# Reading a Charged Helical Surface: A Nanobody Against a DUF465 Protein

How do you hold on to a surface that changes its mind about charge every few residues? That is the problem here. The target is a DUF465 domain-containing protein from bacteria, and the sequence may be a single domain of it. The site is mostly helical. Acids and bases sit close together on it, with oily side chains and a tyrosine among them, so a group that suits one neighbour may offend the next.

The binder is a nanobody, a single antibody domain that reaches its target mainly through three loops, CDR1, CDR2 and CDR3. Residues are numbered straight along each chain, not by an antibody scheme. Everything said here about structure or binding is computed; nobody has measured any of it.

Target sequence: MYGGTRAPARPRAKQNKEVGMEPRDEELIESLLPHNPELKAAYEEHRRLDAEVDKLSSKPFLSPAEQIEKKNLQKRKLIEKDKIMRILAEHRRSQAAGERA

Starting binder sequence: EVQLVESGGGLVQPGGSLRLSCAASGRTLLLINIAWFRQAPGQEREFVAGIRTYDGIPLYADSVRGRFTNSRDNSKNTLYLQMNSLRAEDTAVYYCAARGLLGGSDYSDPSSYAYWGQGTLVTVSS

Backbone model:
Amino acid sequence: MYGGTRAPARPRAKQNKEVGMEPRDEELIESLLPHNPELKAAYEEHRRLDAEVDKLSSKPFLSPAEQIEKKNLQKRKLIEKDKIMRILAEHRRSQAAGERA
Amino acid sequence: EVQLVESGGGLVQPGGSLRLSCAASGRTLLLINIAWFRQAPGQEREFVAGIRTYDGIPLYADSVRGRFTNSRDNSKNTLYLQMNSLRAEDTAVYYCAARGLLGGSDYSDPSSYAYWGQGTLVTVSS
């Protein structure tokens, strides 16, 4: 019995971890992007930061300074994702308040 | 939900060429990149090539650079992989995968990808 017989596992759909973003969130983001400049800015910054992380991830070796830069970029990506989630929560609260008014 | 459907696999001789297609449908706006992975028997899935959706920058594994070319038809939401100068070690099941906001940061890591196709077999054999 050796490694040549191990069946491949498909990567599962996102586990229910601390990230918290769900398919309904993606639907809402897509519908709001044309109409919410703050959301669009956070979404575009998240994409930009991801591209920077990708550049560093493509290198076979990272210097200590580059390792720190990659971690900082990943932290900034998380901040933008959190901002996106807060914008969605504010939108949902605004819709609920408007329905009662 | 993103759905990915691969096609174009088959049997080809060493030195030959083959073109794979991955048709993407559904909520594709939030994707960061679409990629090809491959898996030979007894091996882990490995990144082959990809393309970032928002700027079209291609990404390649070193093992295929210069031989494989990504392209994308935005009007059809289709990613293509042109494979030239094929070798026996290119034999594998090729999977299309997509990474978005929910995905990981490492484009070469299969666990970064939430959406996967069913795969298409490429066999390079004399």
């Amino acid at each position: 019995m050796y490694g040549g017989t191990r069946a491949p596992a498909r990567p599962r759909a996102k586990q229910n971890k601390e990230v918290g973003m769900e398919p309904r969130d993606e639907e809402l983001i897509e519908s709001l992007l044309p109409h919410n400049p703050e959301l669009k800015a956070a979404y575009e910054e998240h994409r930009r930061l991801d591209a920077e992380v990708d550049k560093l991830s493509s290198k076979p070796f990272l210097s200590p300074a580059e390792q720190i830069e990659k971690k900082n970029l990943q932290k900034r990506k998380l901040i933008e994702k959190d901002k996106i989630m807060r914008i969605l929560a504010e939108h949902r609260r605004s819709q609920a308040a408007g329905e009662r008014a | 939900e993103v759905q990915l459907v691969e096609s174009g696999g088959g049997l080809v001789q060493p030195g030959g060429s083959l073109r794979l297609s991955c048709a993407a449908s559904g909520r594709t706006l939030l994707l960061i990149n679409i990629a090809w992975f491959r898996q030979a028997p007894g091996q882990e899935r490995e990144f082959v090539a990809g393309i970032r959706t928002y700027d079209g920058i291609p990404l390649y594994a070193d093992s295929v650079r210069g031989r494989f070319t990504n392209s994308r038809d935005n009007s059809k939401n289709t990613l293509y992989l042109q494979m030239n100068s094929l070798r026996a070690e290119d034999t594998a099941v090729y999977y299309c995968a997509a990474r978005g906001l929910l995905g990981g940061s490492d484009y070469s890591d299969p666990s970064s990808y939430a959406y996967w196709g069913q795969g298409t077999l490429v066999t390079v054999s004399s």

On the target, look for the acids E26, E27, E30, D50 and D54, the bases R47, R48, K55, K77 and K81, and the oily I29, L33 and I84. The starting binder has no reliably modelled pose, so its contacts can't be stated with confidence. It is our first baseline, and each candidate is compared with the baseline of its moment.

## 1. Y107I

Y107 sits in CDR3 of the binder. The mutation trades a large aromatic ring with a hydroxyl for a smaller, purely oily side chain. We have no trustworthy contacts for the tyrosine. Which way does predicted binding move?

In neither direction: it stays about level, and the baseline is kept. The isoleucine has no dependable pose either, so the contacts can't tell us why.

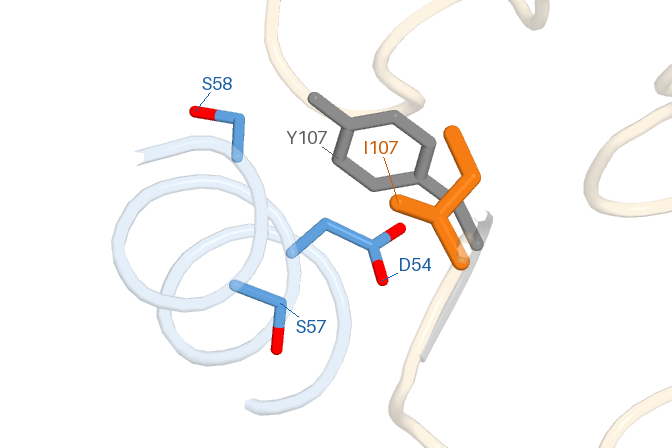
Close-up of Y107I, old side chain gray and new one orange, with target residues D54, S57 and S58 in blue. These views use one predicted model apiece and draw its polar contacts as dashes; the text follows the consensus of the predictions, so the two can differ.

## 2. L29K/S105T

Now two mutations together. L29K, in CDR1, replaces an oily side chain with a positively charged one. S105T, in CDR3, adds a methyl group and keeps the hydroxyl. The old contacts are still unknown. Would this pair disrupt binding?

No, predicted binding looks undisturbed, and the baseline stays. Without a reliable pose we can't say whether both changes are harmless or whether one offsets the other.

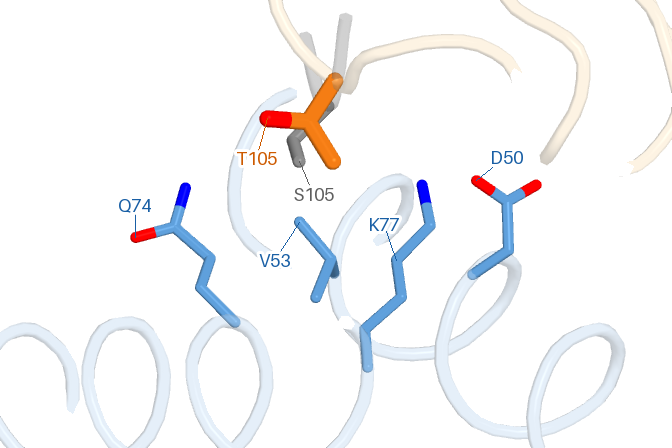
Close-up of S105T, with target residues D50, V53, Q74 and K77.

## 3. R27E/L31S/S105T

S105T returns with two CDR1 mutations. R27E reverses a charge from positive to negative, and L31S swaps an oily side chain for a small polar one. Again, the old contacts are not reliably known. A good idea for binding, or a bad one?

A bad one, by prediction: binding drops, and the baseline stays. The new pose is no more trustworthy than the old. One suspicion is that a negative charge at 27 suits a target rich in acids poorly, but three mutations moved at once and none can be singled out.

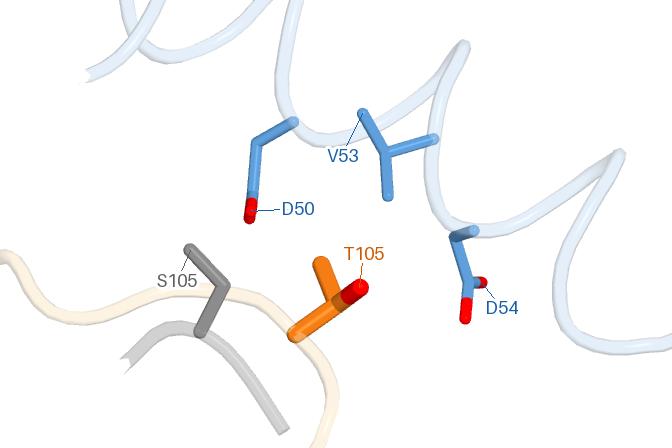
Close-up of S105T, the old binder laid onto the new pose, with target residues D50, V53 and D54.

## 4. R27T/Y54L

Position 27 changes again, this time to threonine, which is polar but uncharged. With it comes Y54L in CDR2, an aromatic ring replaced by a smaller oily group. Neither old residue has contacts we can rely on. If we left this candidate out of the panel, would we miss a better binder?

No, we could leave it out: predicted binding declines, and the baseline stays. Losing a positive charge or losing a ring could each be to blame, and with no dependable contacts the two can't be separated.

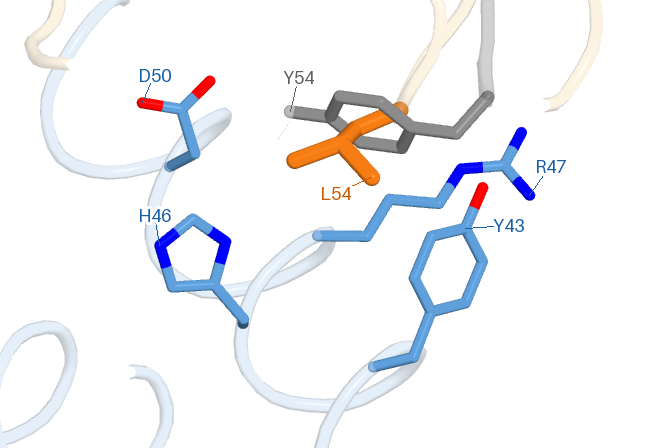
Close-up of Y54L, the old binder laid onto the new pose, with target residues Y43, H46, R47 and D50.

## 5. G100S/L101F

Two neighbours in CDR3 change. G100S gives a bare glycine a small hydroxyl side chain, and L101F turns an oily chain into an aromatic ring. What the old pair touched is not reliably known. In which direction does binding go?

Upward, and by a large predicted margin. This candidate becomes the baseline, now with a pose we can read. S100 hydrogen-bonds to the target's E26, while F101 lies against I29, Y43, H46 and I84. A flat, oily ring plausibly suits that largely nonpolar patch, though the two mutations came together and their shares are unknown.

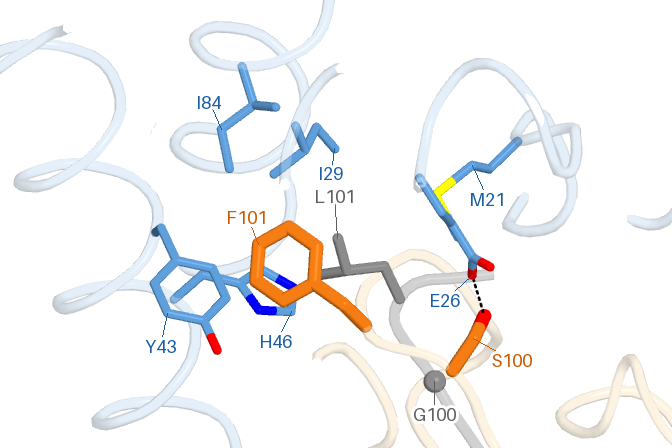
Close-up of G100S/L101F, with target residues M21, E26, I29, Y43, H46 and I84.

## 6. R52N

R52, in CDR2, forms salt bridges with the target's D50 and D54 and rests on A51. The mutation puts in asparagine, which is shorter, polar and uncharged. Would giving up those salt bridges disrupt binding?

No, it is predicted to strengthen it, and R52N joins the baseline. N52 hydrogen-bonds to the same two aspartates and still rests on A51. The pose shifts too: L30 now meets E30, N33 hydrogen-bonds to D54, and the backbone of T53 hydrogen-bonds to R47. Perhaps the shorter side chain permits a better overall fit, with the new contacts repaying the lost charge pairing.

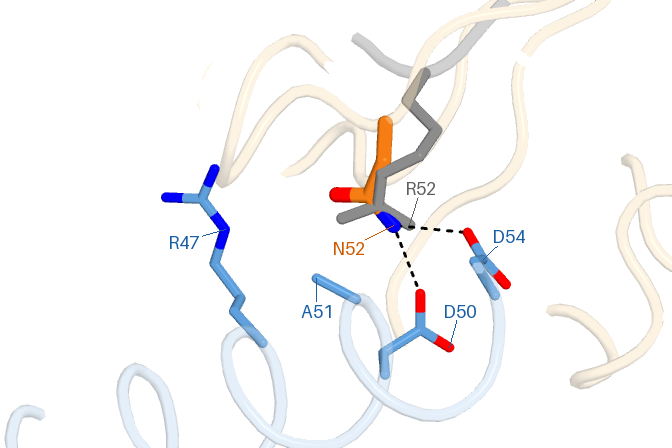
Close-up of R52N, with target residues R47, D50, A51 and D54.

## 7. Y107P

Back to position 107, now with a pose to consult. Y107 lies against D54, S57 and S58 of the target. Proline is smaller, has no aromatic ring and stiffens the backbone. So, good idea or bad?

Bad, the model says: binding weakens, and the baseline keeps its tyrosine. P107 makes only slight contact with D54. The pose shifts, and although L59 gains S58, L30 loses E30 and N33 loses its hydrogen bond to D54. Isoleucine held level here earlier, though without a reliable pose, so proline's rigidity may matter more than the missing ring.

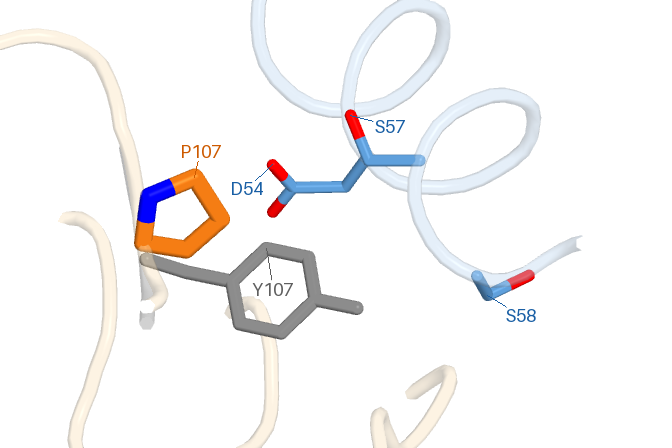
Close-up of Y107P, with target residues D54, S57 and S58.

## 8. I32G

I32, in CDR1, presses its oily side chain against the target's D50. The mutation removes that side chain altogether. Tempted to drop this candidate from the panel?

Keep it; it is predicted to bind better, and it becomes the baseline. G32 has no lasting contact with the target. Around it the pose shifts: R27 now meets E26, F101 meets R47 and L102 meets H46, while L30 loses E30 and F101 loses K81. R99 also moves away from the like charge of K77. An oily group against an acid is a poor match, so little may be lost by removing it.

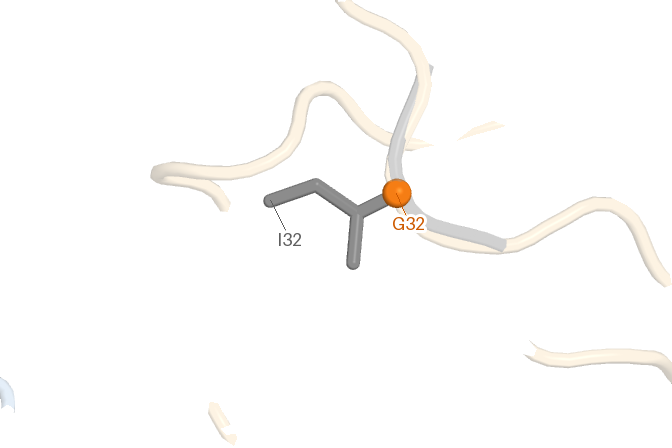
Close-up of I32G, the old binder laid onto the new pose, with no target residue close enough to be drawn.

## 9. N52D

N52 hydrogen-bonds to D50 and D54 and touches A51. Aspartate has nearly the same size and shape, but it carries a negative charge. Which way does binding go?

Sharply downward, according to the prediction, so N52 stays in the baseline. D52 still rests on A51, but it now sits near two target residues of its own charge, and L59 loses D54. Repulsion between like charges is the likely cause.

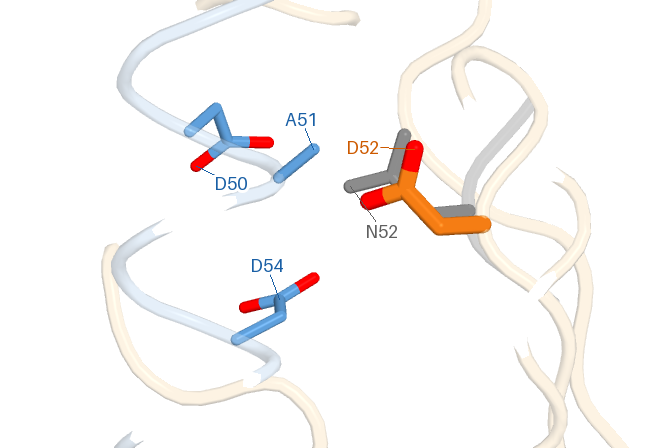
Close-up of N52D, with target residues D50, A51 and D54.

## 10. Y54K

Y54, in CDR2, lies across the target's R47, R48 and A51. Lysine is long and flexible, with a positive charge in place of the ring. Does this disrupt binding?

Yes, it is predicted to, and the baseline is unchanged. K54 keeps R47 and A51 but loses R48. A positive charge beside two arginines is probably unwelcome, whereas a neutral ring can lie against them.

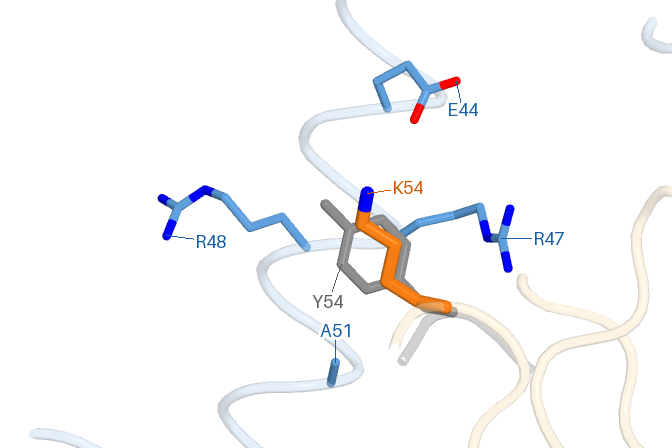
Close-up of Y54K, with target residues E44, R47, R48 and A51.

## 11. L59E/R99H

L59, in CDR2, lies against D54. R99, in CDR3, forms salt bridges with D50 and D54. The mutations place a negative charge at 59 and a smaller, more weakly basic ring at 99. Good idea or bad?

Bad again, on the computed ranking, and the baseline stays. E59 only grazes S58, H99 has no lasting contact, and the pose shifts. Both changes make the binder less positive near two target acids, which may explain the loss, but they can't be separated.

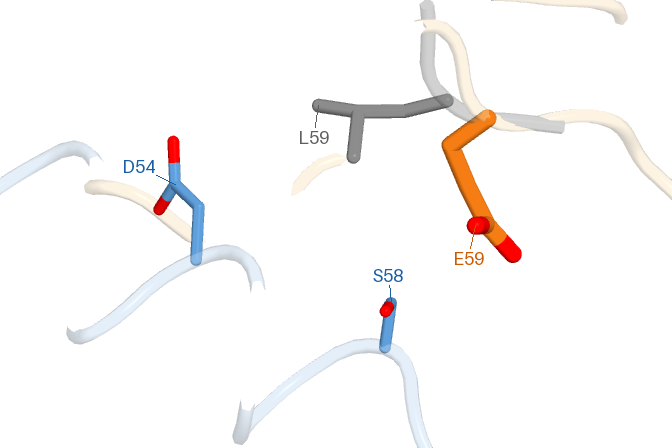
Close-up of L59E, with target residues D54 and S58.

## 12. L31I/L59K/S105G

Here are three mutations. L31, in CDR1, only grazes R47, and isoleucine is a close relative. L59 lies against D54, and lysine brings a positive charge. S105 makes slight contact with V53, D54, Q74 and K77, and glycine removes its side chain. Would dropping this candidate cost us a better binder?

It would: binding is predicted to improve, and all three mutations enter the baseline. K59 meets D54 and S58, while I31 and G105 have no lasting contact. Elsewhere, the backbone of E1 hydrogen-bonds to E26 and L30 reaches M21, though F101 loses H46. A positive charge near D54 is the most readable gain, but the trio was never split.

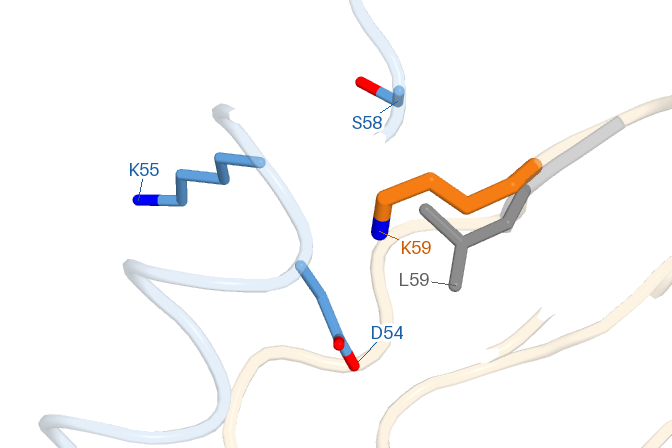
Close-up of L59K, with target residues D54, K55 and S58.

## 13. K59W/L102H/Y113N

K59 lies against D54 and S58. In CDR3, L102 lies against M21, H46 and K81, and Y113 just grazes V19. The mutations bring a bulky ring, a polar ring and a small amide. Which direction now?

Steeply downward, by prediction, and the baseline holds. W59 adds K55 to its contacts, and H102 keeps M21 and hydrogen-bonds to E26, but N113 touches nothing for long. As the pose shifts, D55 gains a salt bridge with K55, while E1 and R27 lose E26 and L30 loses M21. Those losses in the first loop and at the chain's start may outweigh the gains; which mutation causes them is unclear.

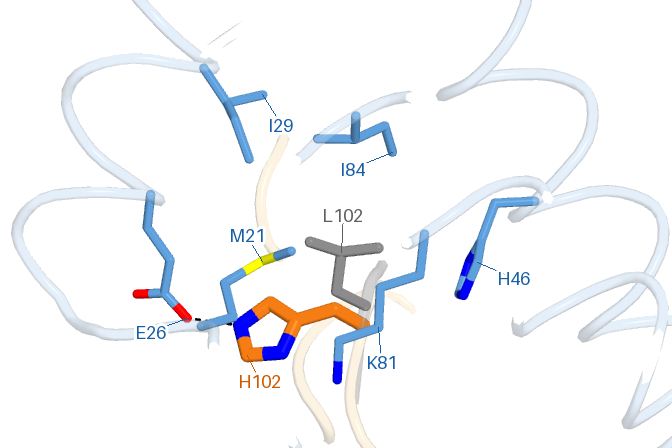
Close-up of L102H, with target residues M21, E26, I29, H46, K81 and I84.

## 14. I57Q/F101Y

I57, in CDR2, barely meets K55. F101 lies against M21, I29, Y43, R47 and I84, and its backbone hydrogen-bonds to H46. Glutamine is polar, and tyrosine is phenylalanine plus a hydroxyl. Would so modest a pair disrupt binding?

It would, the prediction says, and the baseline stays. Y101 keeps Y43, R47 and the backbone bond, but loses M21, I29 and I84. Q57 has no lasting contact, E1 loses its bond to E26, and R27 loses E26 and E30. A polar hydroxyl probably sits badly in an oily patch, though I57Q may share the blame.

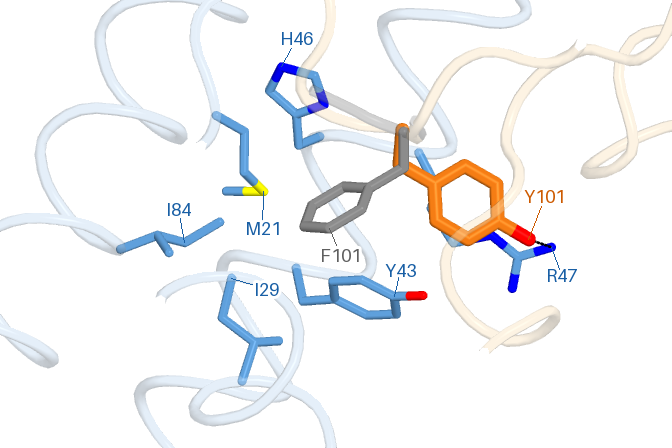
Close-up of F101Y, with target residues M21, I29, Y43, H46, R47 and I84.

## 15. N52F/F101L/D106V

N52 holds D50 and D54 by hydrogen bonds, F101 fills the oily patch, and D106, in CDR3, just grazes S57. The mutations put a ring at 52, return leucine to 101 and make 106 oily. Good idea or bad?

A very bad one, as modelled: binding falls far, and the baseline survives. The pose is no longer reliable, so no new contacts can be given. N52F removes the polar group that faced two acids, and F101L removes a ring, so either could contribute.

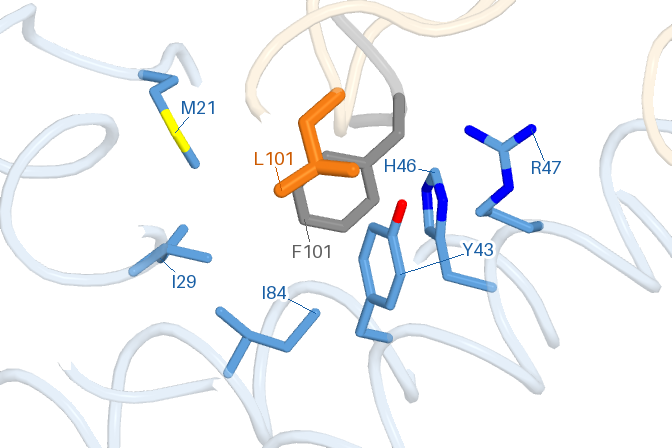
Close-up of F101L, with target residues M21, I29, Y43, H46, R47 and I84.

## 16. L29S

L29, in CDR1, lies against L33, and its backbone hydrogen-bonds to Y43. Serine is small and polar. Drop it from the panel, or would that lose a better binder?

Drop it without regret: it is predicted to bind about as well as the baseline, which stays. S29 hydrogen-bonds to E30 instead, and F101 regains H46, but E1 loses E26 and R99 loses its salt bridge with D50. Gains and losses seem roughly to cancel.

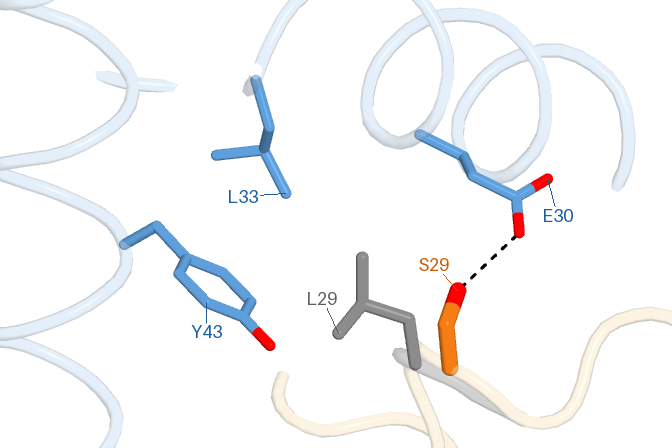
Close-up of L29S, with target residues E30, L33 and Y43.

## What this target wants

The best design overall is therefore the baseline set by L31I/L59K/S105G, which also carries G100S/L101F, R52N and I32G. It is predicted to bind far better than the starting binder, with a confidently modelled interface.

Final binder sequence: EVQLVESGGGLVQPGGSLRLSCAASGRTLLIGNIAWFRQAPGQEREFVAGINTYDGIPKYADSVRGRFTNSRDNSKNTLYLQMNSLRAEDTAVYYCAARSFLGGGDYSDPSSYAYWGQGTLVTVSS

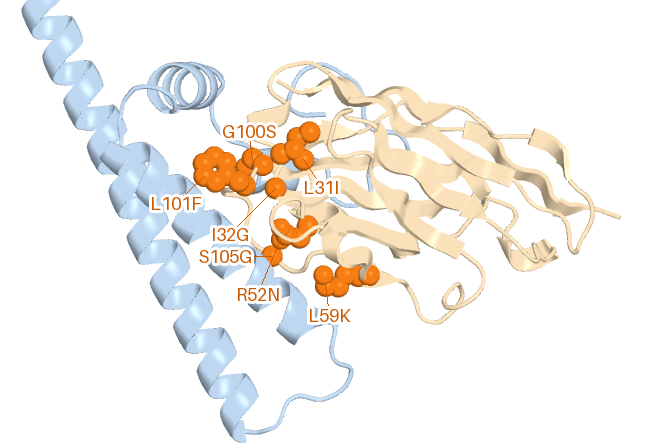
The whole final complex, target pale blue and binder pale orange, with the side chains that differ from the start as orange spheres.

What do the predictions favor? At 101, an aromatic, fully oily side chain against M21, I29, Y43 and I84; tyrosine and leucine both appeared in weaker candidates, though never alone. At 52, a small, neutral, polar side chain facing D50 and D54. Arginine works less well there, and aspartate, tested alone, is strongly disfavored.

Around those same acids, positive charge seems to help at 99 and 59, while glutamate at 59 came with a loss. At 27, arginine meets E26, E27 and E30, and both candidates that replaced it fell, always with other mutations alongside. At 54, keep the tyrosine over R47, R48 and A51, and avoid lysine. At 107, tyrosine serves well and proline does not.

Some positions ask for less. Position 29 tolerates serine, and 32 does better with no side chain at all. The broad lesson is to match each side chain to its immediate neighbours: positive or neutral polar groups near the acids, a neutral ring over the arginines, and an oily ring in the oily patch.